The target was YigI, a bacterial thioesterase that acts on medium- and long-chain acyl-CoAs.

Target sequence: MQQKIEASLEKQGLMQTLGANITLVEEGKVIIECPFKEGLSQQNGYFHAGVMTSIVDSACGYAALTMMPPNAEVLTVEFKVNFLRGMKTEKVIAIGQVLKAGRTLTVCEGKVYEATGQKILANMTATMICMQ

The starting design was a helical minibinder of 75 residues: GMTLFEAFAAVLSQISLDQRIQFVSYYNKFQEEEDEPKREKARAEFAAYLVDILKKLGASDDEIKEYAKVLLKRQ

The predicted pose of the binder on its target:
Amino acid sequence: MQQKIEASLEKQGLMQTLGANITLVEEGKVIIECPFKEGLSQQNGYFHAGVMTSIVDSACGYAALTMMPPNAEVLTVEFKVNFLRGMKTEKVIAIGQVLKAGRTLTVCEGKVYEATGQKILANMTATMICMQ
Amino acid sequence: GMTLFEAFAAVLSQISLDQRIQFVSYYNKFQEEEDEPKREKARAEFAAYLVDILKKLGASDDEIKEYAKVLLKRQ
């Protein structure tokens, strides 16, 4: 499972551009981390909201994928993201977690933390669809 | 005609997290049930839920029929 998820991440041109990497894969849970680079900032030196959105969307999608058949692919149907705190950080930690799995649709929750893991920067709810 | 993906996106994007979880639960139960009498019951339960949600979103009777054509079909 972890090799499948890591290989999928390597195929994402955006994740390569961001420098994002997987740090945990469990059934129904995936963690992606992304170190800060100047090119990822918004105008105040914080991670751009779009960067955090992209990473946590992928974490949710991969969390859902861990519940799907081996040959399945995953697409996002919808998400809502809230940005809860702005601050400088050396990296972000994006956690995607399954709330309700099914053959076709999976509901996920995502959370983005600053480098220490203590302060939440964003949360997400998302619905994923299994493509075979 | 409206696709299955379009129907999911249109409905799920407009309802709360708790409602999305319930939608998924009803939909999956209907789709995954192999015993025909139980599947018919699950379909009816999902249909009642779907109609209730769509009415709360302000959907017309014609719109509800359009969603039902797509979402109440076994895949």

The site lay across several target strands and an adjoining loop. The strands offered nonpolar V77, L99, L105, V107 and I129, along with T125, T127, acidic E78 and basic K100. The loop contributed G102, R103 and T104. The binder met this surface with its first two helices.

All structures and binding effects described here were computed, and none was measured in an experiment. Each variant was made from the running best and compared with it.

## Variant 1: F8T, S13Y

With F8T and S13Y, predicted affinity diminished against the starting design. In helix 1, F8 had rested against target T104, L105 and I129, whereas the smaller threonine reached only L105. Tyrosine at 13 merely grazed target E78, as serine had. Neighbouring contacts shifted too, with binder L4 reaching target I129 and binder L17 leaving target L99. Lost aromatic packing was a plausible cause, though the edits were not separated.

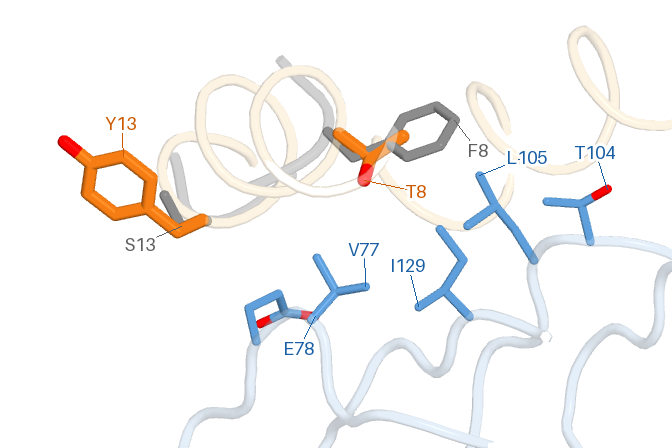
F8T and S13Y, with old side chains in gray, new ones in orange, and target E78, T104, L105 and I129 in blue. The close-ups each come from a single predicted structure, whose polar contacts are dashed; the text counts only contacts that most of the models share.

## Variant 2: Y27F

In the Y27F variant, modelled binding was about as strong as in the running best. Either ring on helix 2 lay against target T104, suggesting that the hydroxyl added little. Tyrosine stayed.

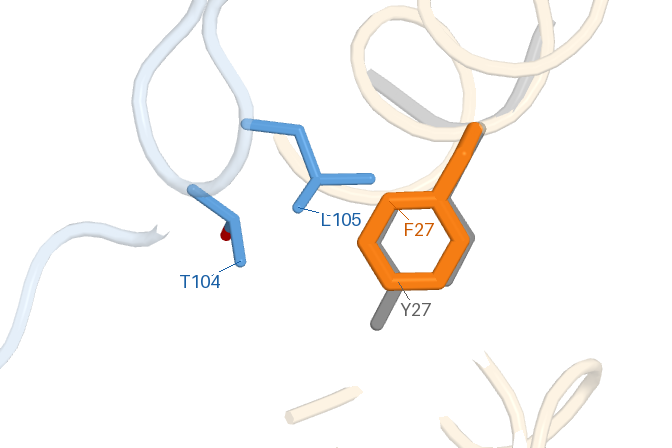
Y27F beside target T104 and L105.

## Variant 3: S13N, R20S, I21W, Y27H

For S13N, R20S, I21W and Y27H, the predicted outcome was a large loss of affinity. The binder could not be placed reliably, so its new contacts were unknown. Serine could not reproduce the salt bridge from R20 to target E78, and tryptophan may have crowded the space where I21 met target K100 and V107. No single edit could be blamed.

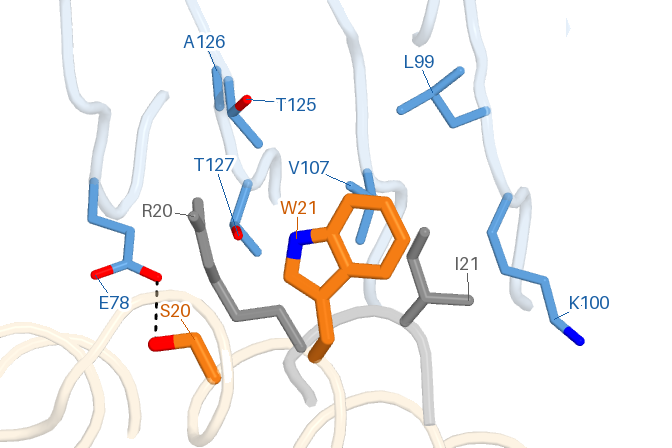
I21W and R20S near target E78, K100, V107 and T125.

## Variant 4: S13R, I21L, Y27K, Q31M

When it came to S13R, I21L, Y27K and Q31M, computed binding became far worse, and no dependable arrangement of the complex emerged. The edits reshaped the side chain facing target V107, removed the ring beside target T104 and added positive charge. Which of these mattered remained unresolved.

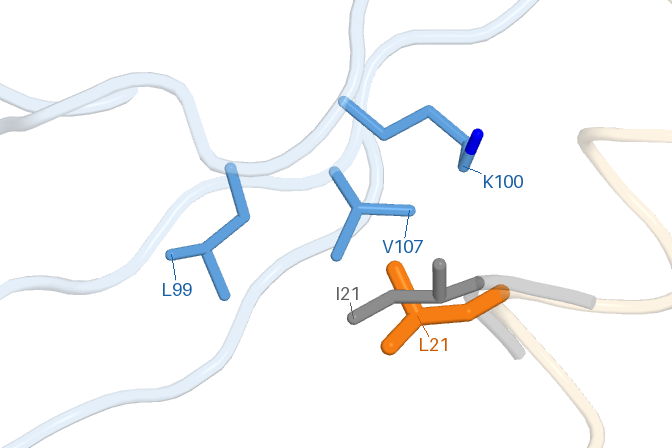
I21L near target L99, K100 and V107.

## Variant 5: R20K

After R20K, the binder was predicted to hold the target more tightly than the running best did. Lysine on helix 2 kept both the salt bridge to target E78 and the hydrogen bond to target T125. It gave up arginine's packing against E78, while binder L12 and S13 settled against that glutamate. The slimmer cation may have let helix 1 approach while preserving the charge pair. R20K was carried forward.

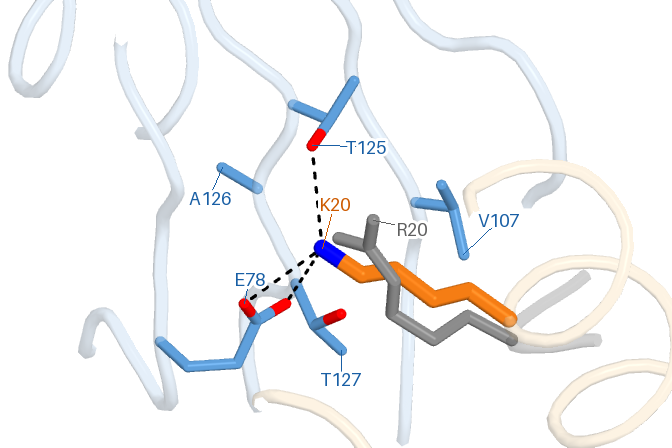
R20K with target E78, V107, T125 and T127.

## Variant 6: F5L, S25Y

With F5L and S25Y included, the binder was expected to underperform the running best. F5 had spanned target V77 and I129, but leucine reached only I129, and binder S13 also slipped from target E78. The new tyrosine on helix 2 lay against target K100, apparently without making up for the thinner packing of helix 1.

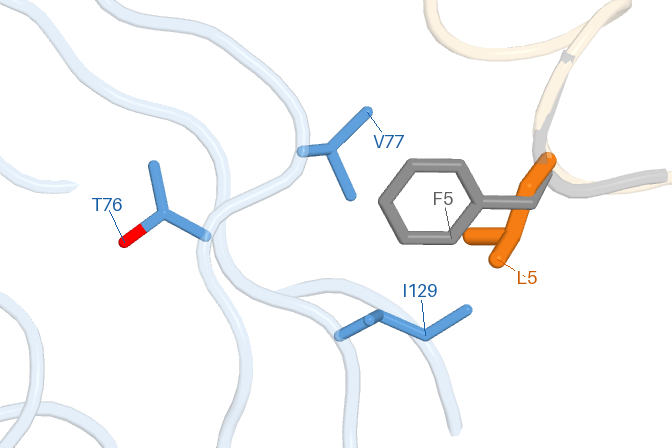
F5L beside target T76, V77 and I129.

## Variant 7: N28D, R39F

With N28D and R39F, predicted affinity improved greatly. Aspartate on helix 2 remained against target G102, but the hydrogen bond from this position moved from the backbone of target L105 to that of R103. Binder V24 gained contact with target K100, while binder K20, Q31 and E32 lost hydrogen bonds to the target.

An acid plausibly suited a loop with K100 and R103 nearby. Position 39, in helix 3, made no lasting target contact before or after, although an indirect contribution could not be excluded. Both edits were carried forward.

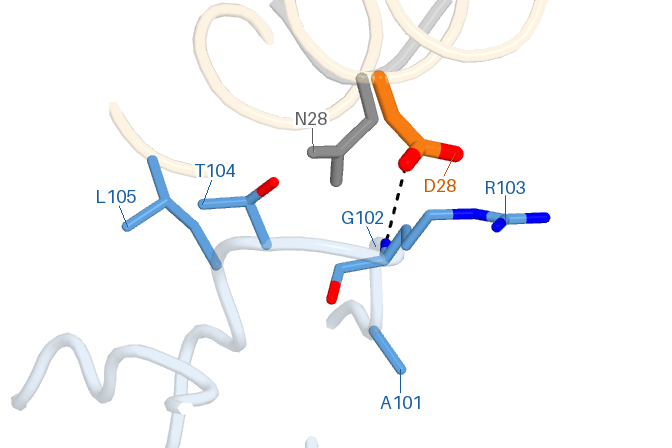
N28D beside target G102, R103, T104 and L105.

## Variant 8: K56E

In the K56E variant, computed binding matched the running best. Neither side chain engaged the target from helix 3, which probably explained why a charge reversal was tolerated. The edit was not kept.

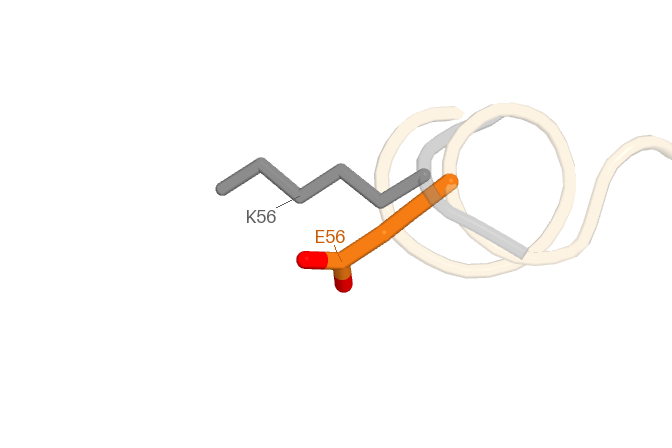
K56E, with no target residue close enough to draw.

## Variant 9: D28R

For D28R, the prediction was a large loss of affinity. Arginine still touched target G102, but exchanged the hydrogen bond to the R103 backbone for one to the A101 backbone and brought positive charge close to target K100. Binder K20 and E32 regained their hydrogen bonds without rescuing the variant. Repulsion in place of a complementary acid was the likely cause, and D28 stayed.

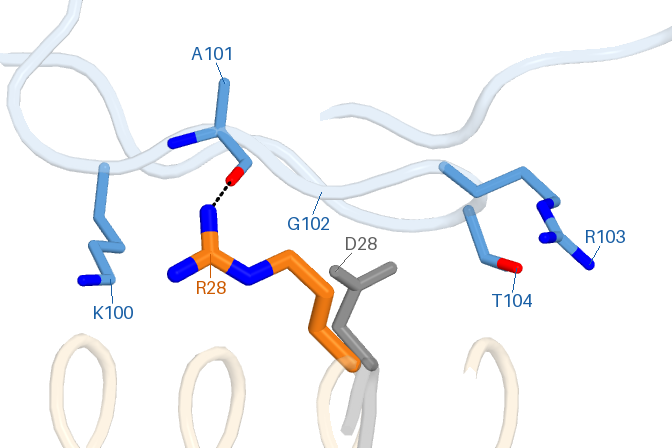
D28R near target K100, A101, G102 and R103.

## Variant 10: L17V

As for L17V, predicted binding stayed about where it was. The shorter side chain on helix 2 kept target T125 and lost L99, so the L99 contact appeared dispensable. The running best was unchanged.

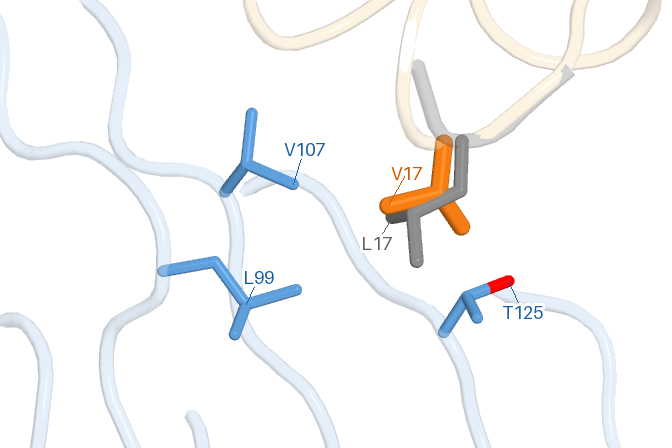
L17V with target L99, V107 and T125.

## Variant 11: D52K, E63D

After D52K and E63D, the modelled binder held on about as tightly as the running best. These positions, in helices 3 and 4, had no persistent contact with the target in either form. Neither edit was adopted.

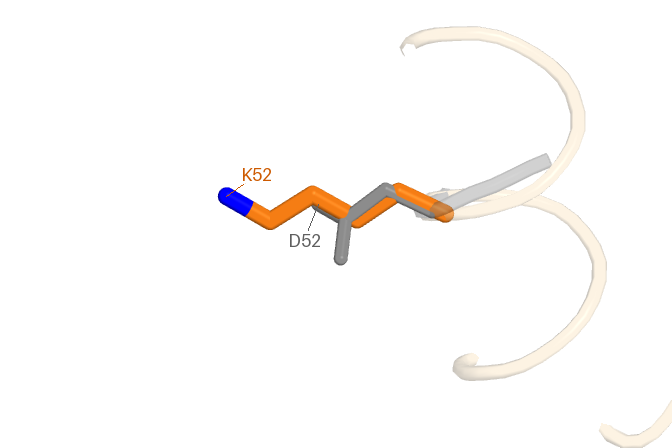
D52K, with no target residue within drawing range.

## Variant 12: L17V, F30M, A42K, L57A

With L17V, F30M, A42K and L57A together, the binder was expected to outbind the running best. Valine again kept target T125 and released L99. Position 30 in helix 2 and positions 42 and 57 in helix 3 stayed off the interface, and binder E32 lost its packing against target R103.

The contacts did not explain the gain. Since L17V alone had been neutral, the other edits or the combination presumably mattered. All four were carried forward.

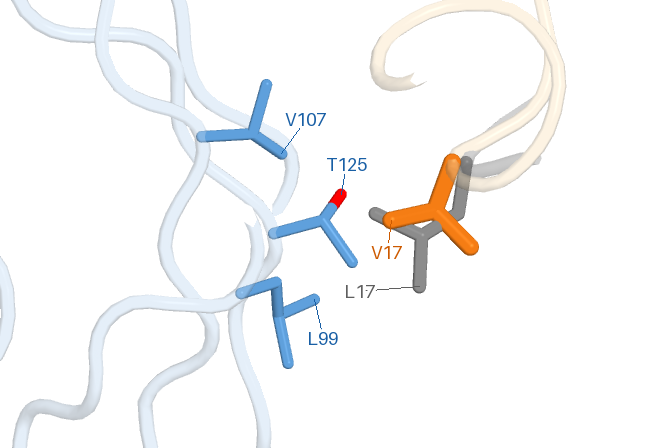
L17V facing target L99, V107 and T125.

## Variant 13: E32I

With E32I, predicted affinity was retained. Glutamate and isoleucine alike only brushed target R103 from helix 2, suggesting that this acid contributed little by then. The edit was set aside.

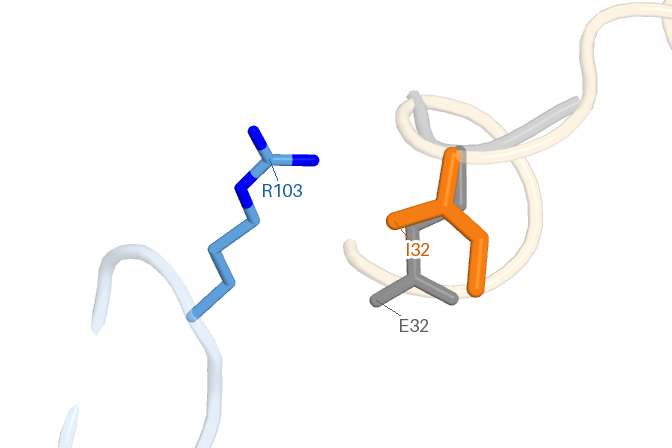
E32I beside target R103.

## Variant 14: E32G, A59S

In the variant with E32G and A59S, modelled binding was about as strong as before. Glycine gave up the marginal contact with target R103, and position 59 sat in a binder loop outside the interface. The side chain at 32 again seemed optional, and neither edit was kept.

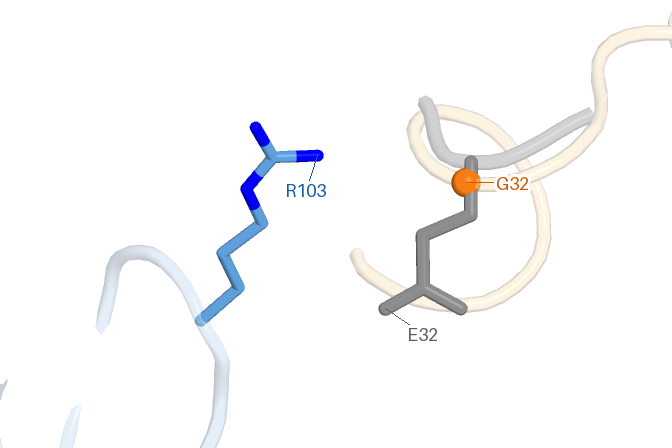
E32G beside target R103.

## Variant 15: K20R, I21Q

For K20R and I21Q, the computed outcome was a large loss of affinity. Arginine kept the salt bridge to target E78 and hydrogen-bonded to T125, but lost the contact that lysine now made with target V107. Glutamine still lay against target K100 and V107, and binder S25 gained a hydrogen bond to K100.

A polar amide against valine may have paid for shedding water without finding a partner. Arginine had also been the poorer choice at 20 earlier, so both edits could have contributed.

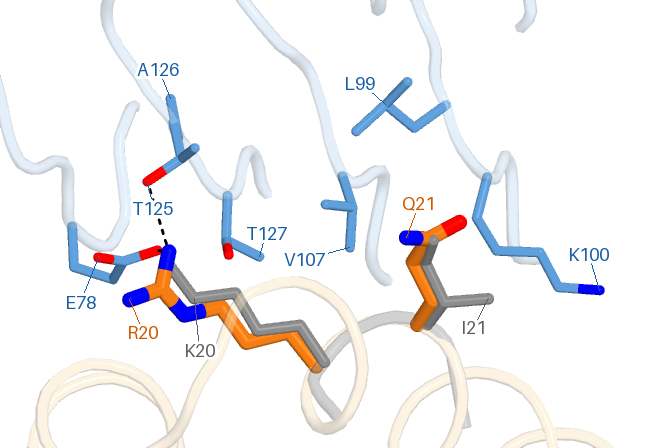
K20R and I21Q with target E78, K100, V107 and T125.

## Variant 16: L12A, K20R

When it came to L12A and K20R, predicted binding became far worse. Alanine on helix 1 still touched target E78 but no longer reached T127, and binder S13 drew away from E78. Arginine again paired with target E78 and bonded to T125 while losing V107, and binder I21 picked up target L99. A gap over T127 may have compounded the cost of arginine, though L12A was never tried alone.

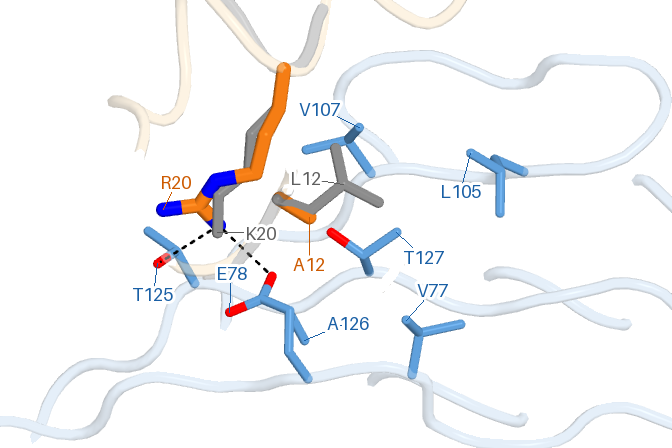
K20R and L12A with target E78, V107, T125 and T127.

## Variant 17: S25D

After S25D, the binder was predicted to grip about as tightly as the running best. Serine on helix 2 had scarcely reached target K100, whereas aspartate formed a salt bridge with it, and binder E32 formed another with target R103. Surface ion pairs often repay little more than the cost of displacing water, which may have been the case here. Serine stayed.

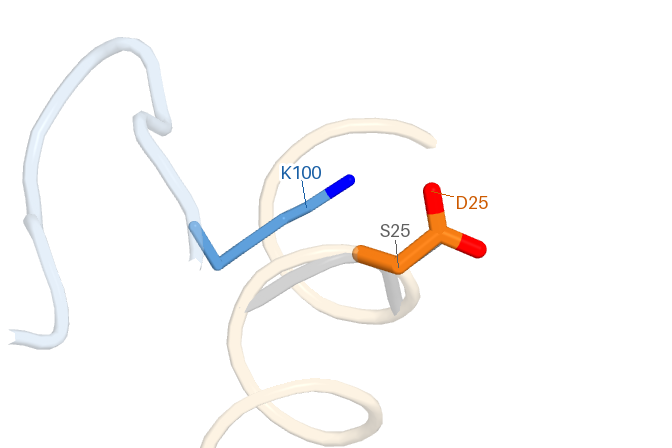
S25D beside target K100.

## Variant 18: D28T

With D28T in place, the binder was expected to fall short of the running best. Threonine kept target G102 but lost both the packing against R103 and the hydrogen bond to its backbone. Contacts gained from binder I21 to target L99 and from binder Q31 to target R103 did not compensate. A plain loss with a neutral residue, beside the large one with arginine, supported a preference for negative charge.

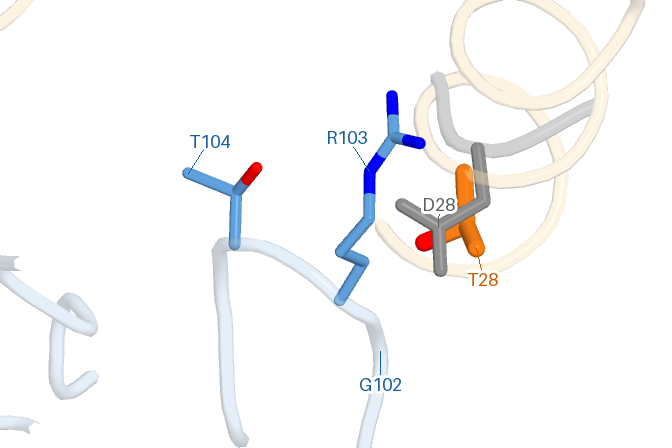
D28T near target G102, R103 and T104.

## Variant 19: A10S, P37E, Y49F, E63D

With A10S, P37E, Y49F and E63D, computed affinity was essentially unchanged. None of these positions, spread over helices 1, 3 and 4, engaged the target steadily before or after. The edits were not adopted.

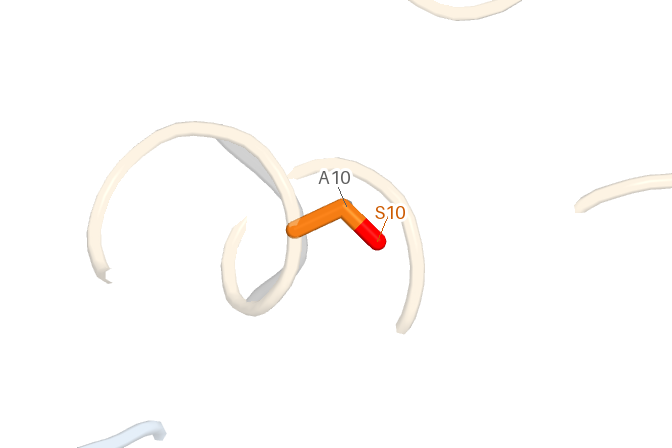
A10S, with no target residue near enough to show.

## The final design

Variant 12 was the overall best, carrying L17V, R20K, N28D, F30M, R39F, A42K and L57A. It was predicted to bind far better than the starting design, through a confidently modelled interface.

Final sequence: GMTLFEAFAAVLSQISVDQKIQFVSYYDKMQEEEDEPKFEKKRAEFAAYLVDILKKAGASDDEIKEYAKVLLKRQ

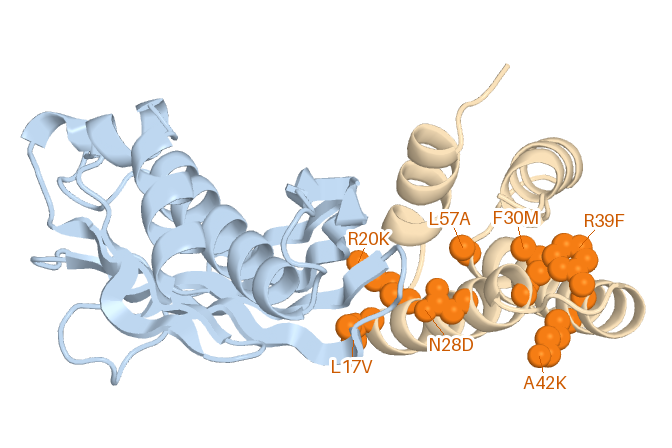
The final complex, with the target in pale blue, the binder in pale orange and side chains that differ from the start as orange spheres.

The predictions favored a binder that covered the target's strands with nonpolar side chains. On helix 1, F5 lay over target V77 and I129, F8 over T104, L105 and I129, and L12 over E78 and T127. On helix 2, I21, F23 and V24 together covered target K100, L105 and V107, while either leucine or valine served at 17 against target T125. Two charges completed the fit: lysine in preference to arginine at binder position 20, opposite target E78, and aspartate at 28, against the target loop at G102 and R103.

The predictions disfavored a neutral residue at 28 and, more strongly, a positive one. Variants that shrank binder F5, F8 or L12, or replaced I21, also fared worse, although each carried other edits. Extra salt bridges at the rim brought no predicted benefit, and edits outside the interface were mostly neutral, though some accompanied gains.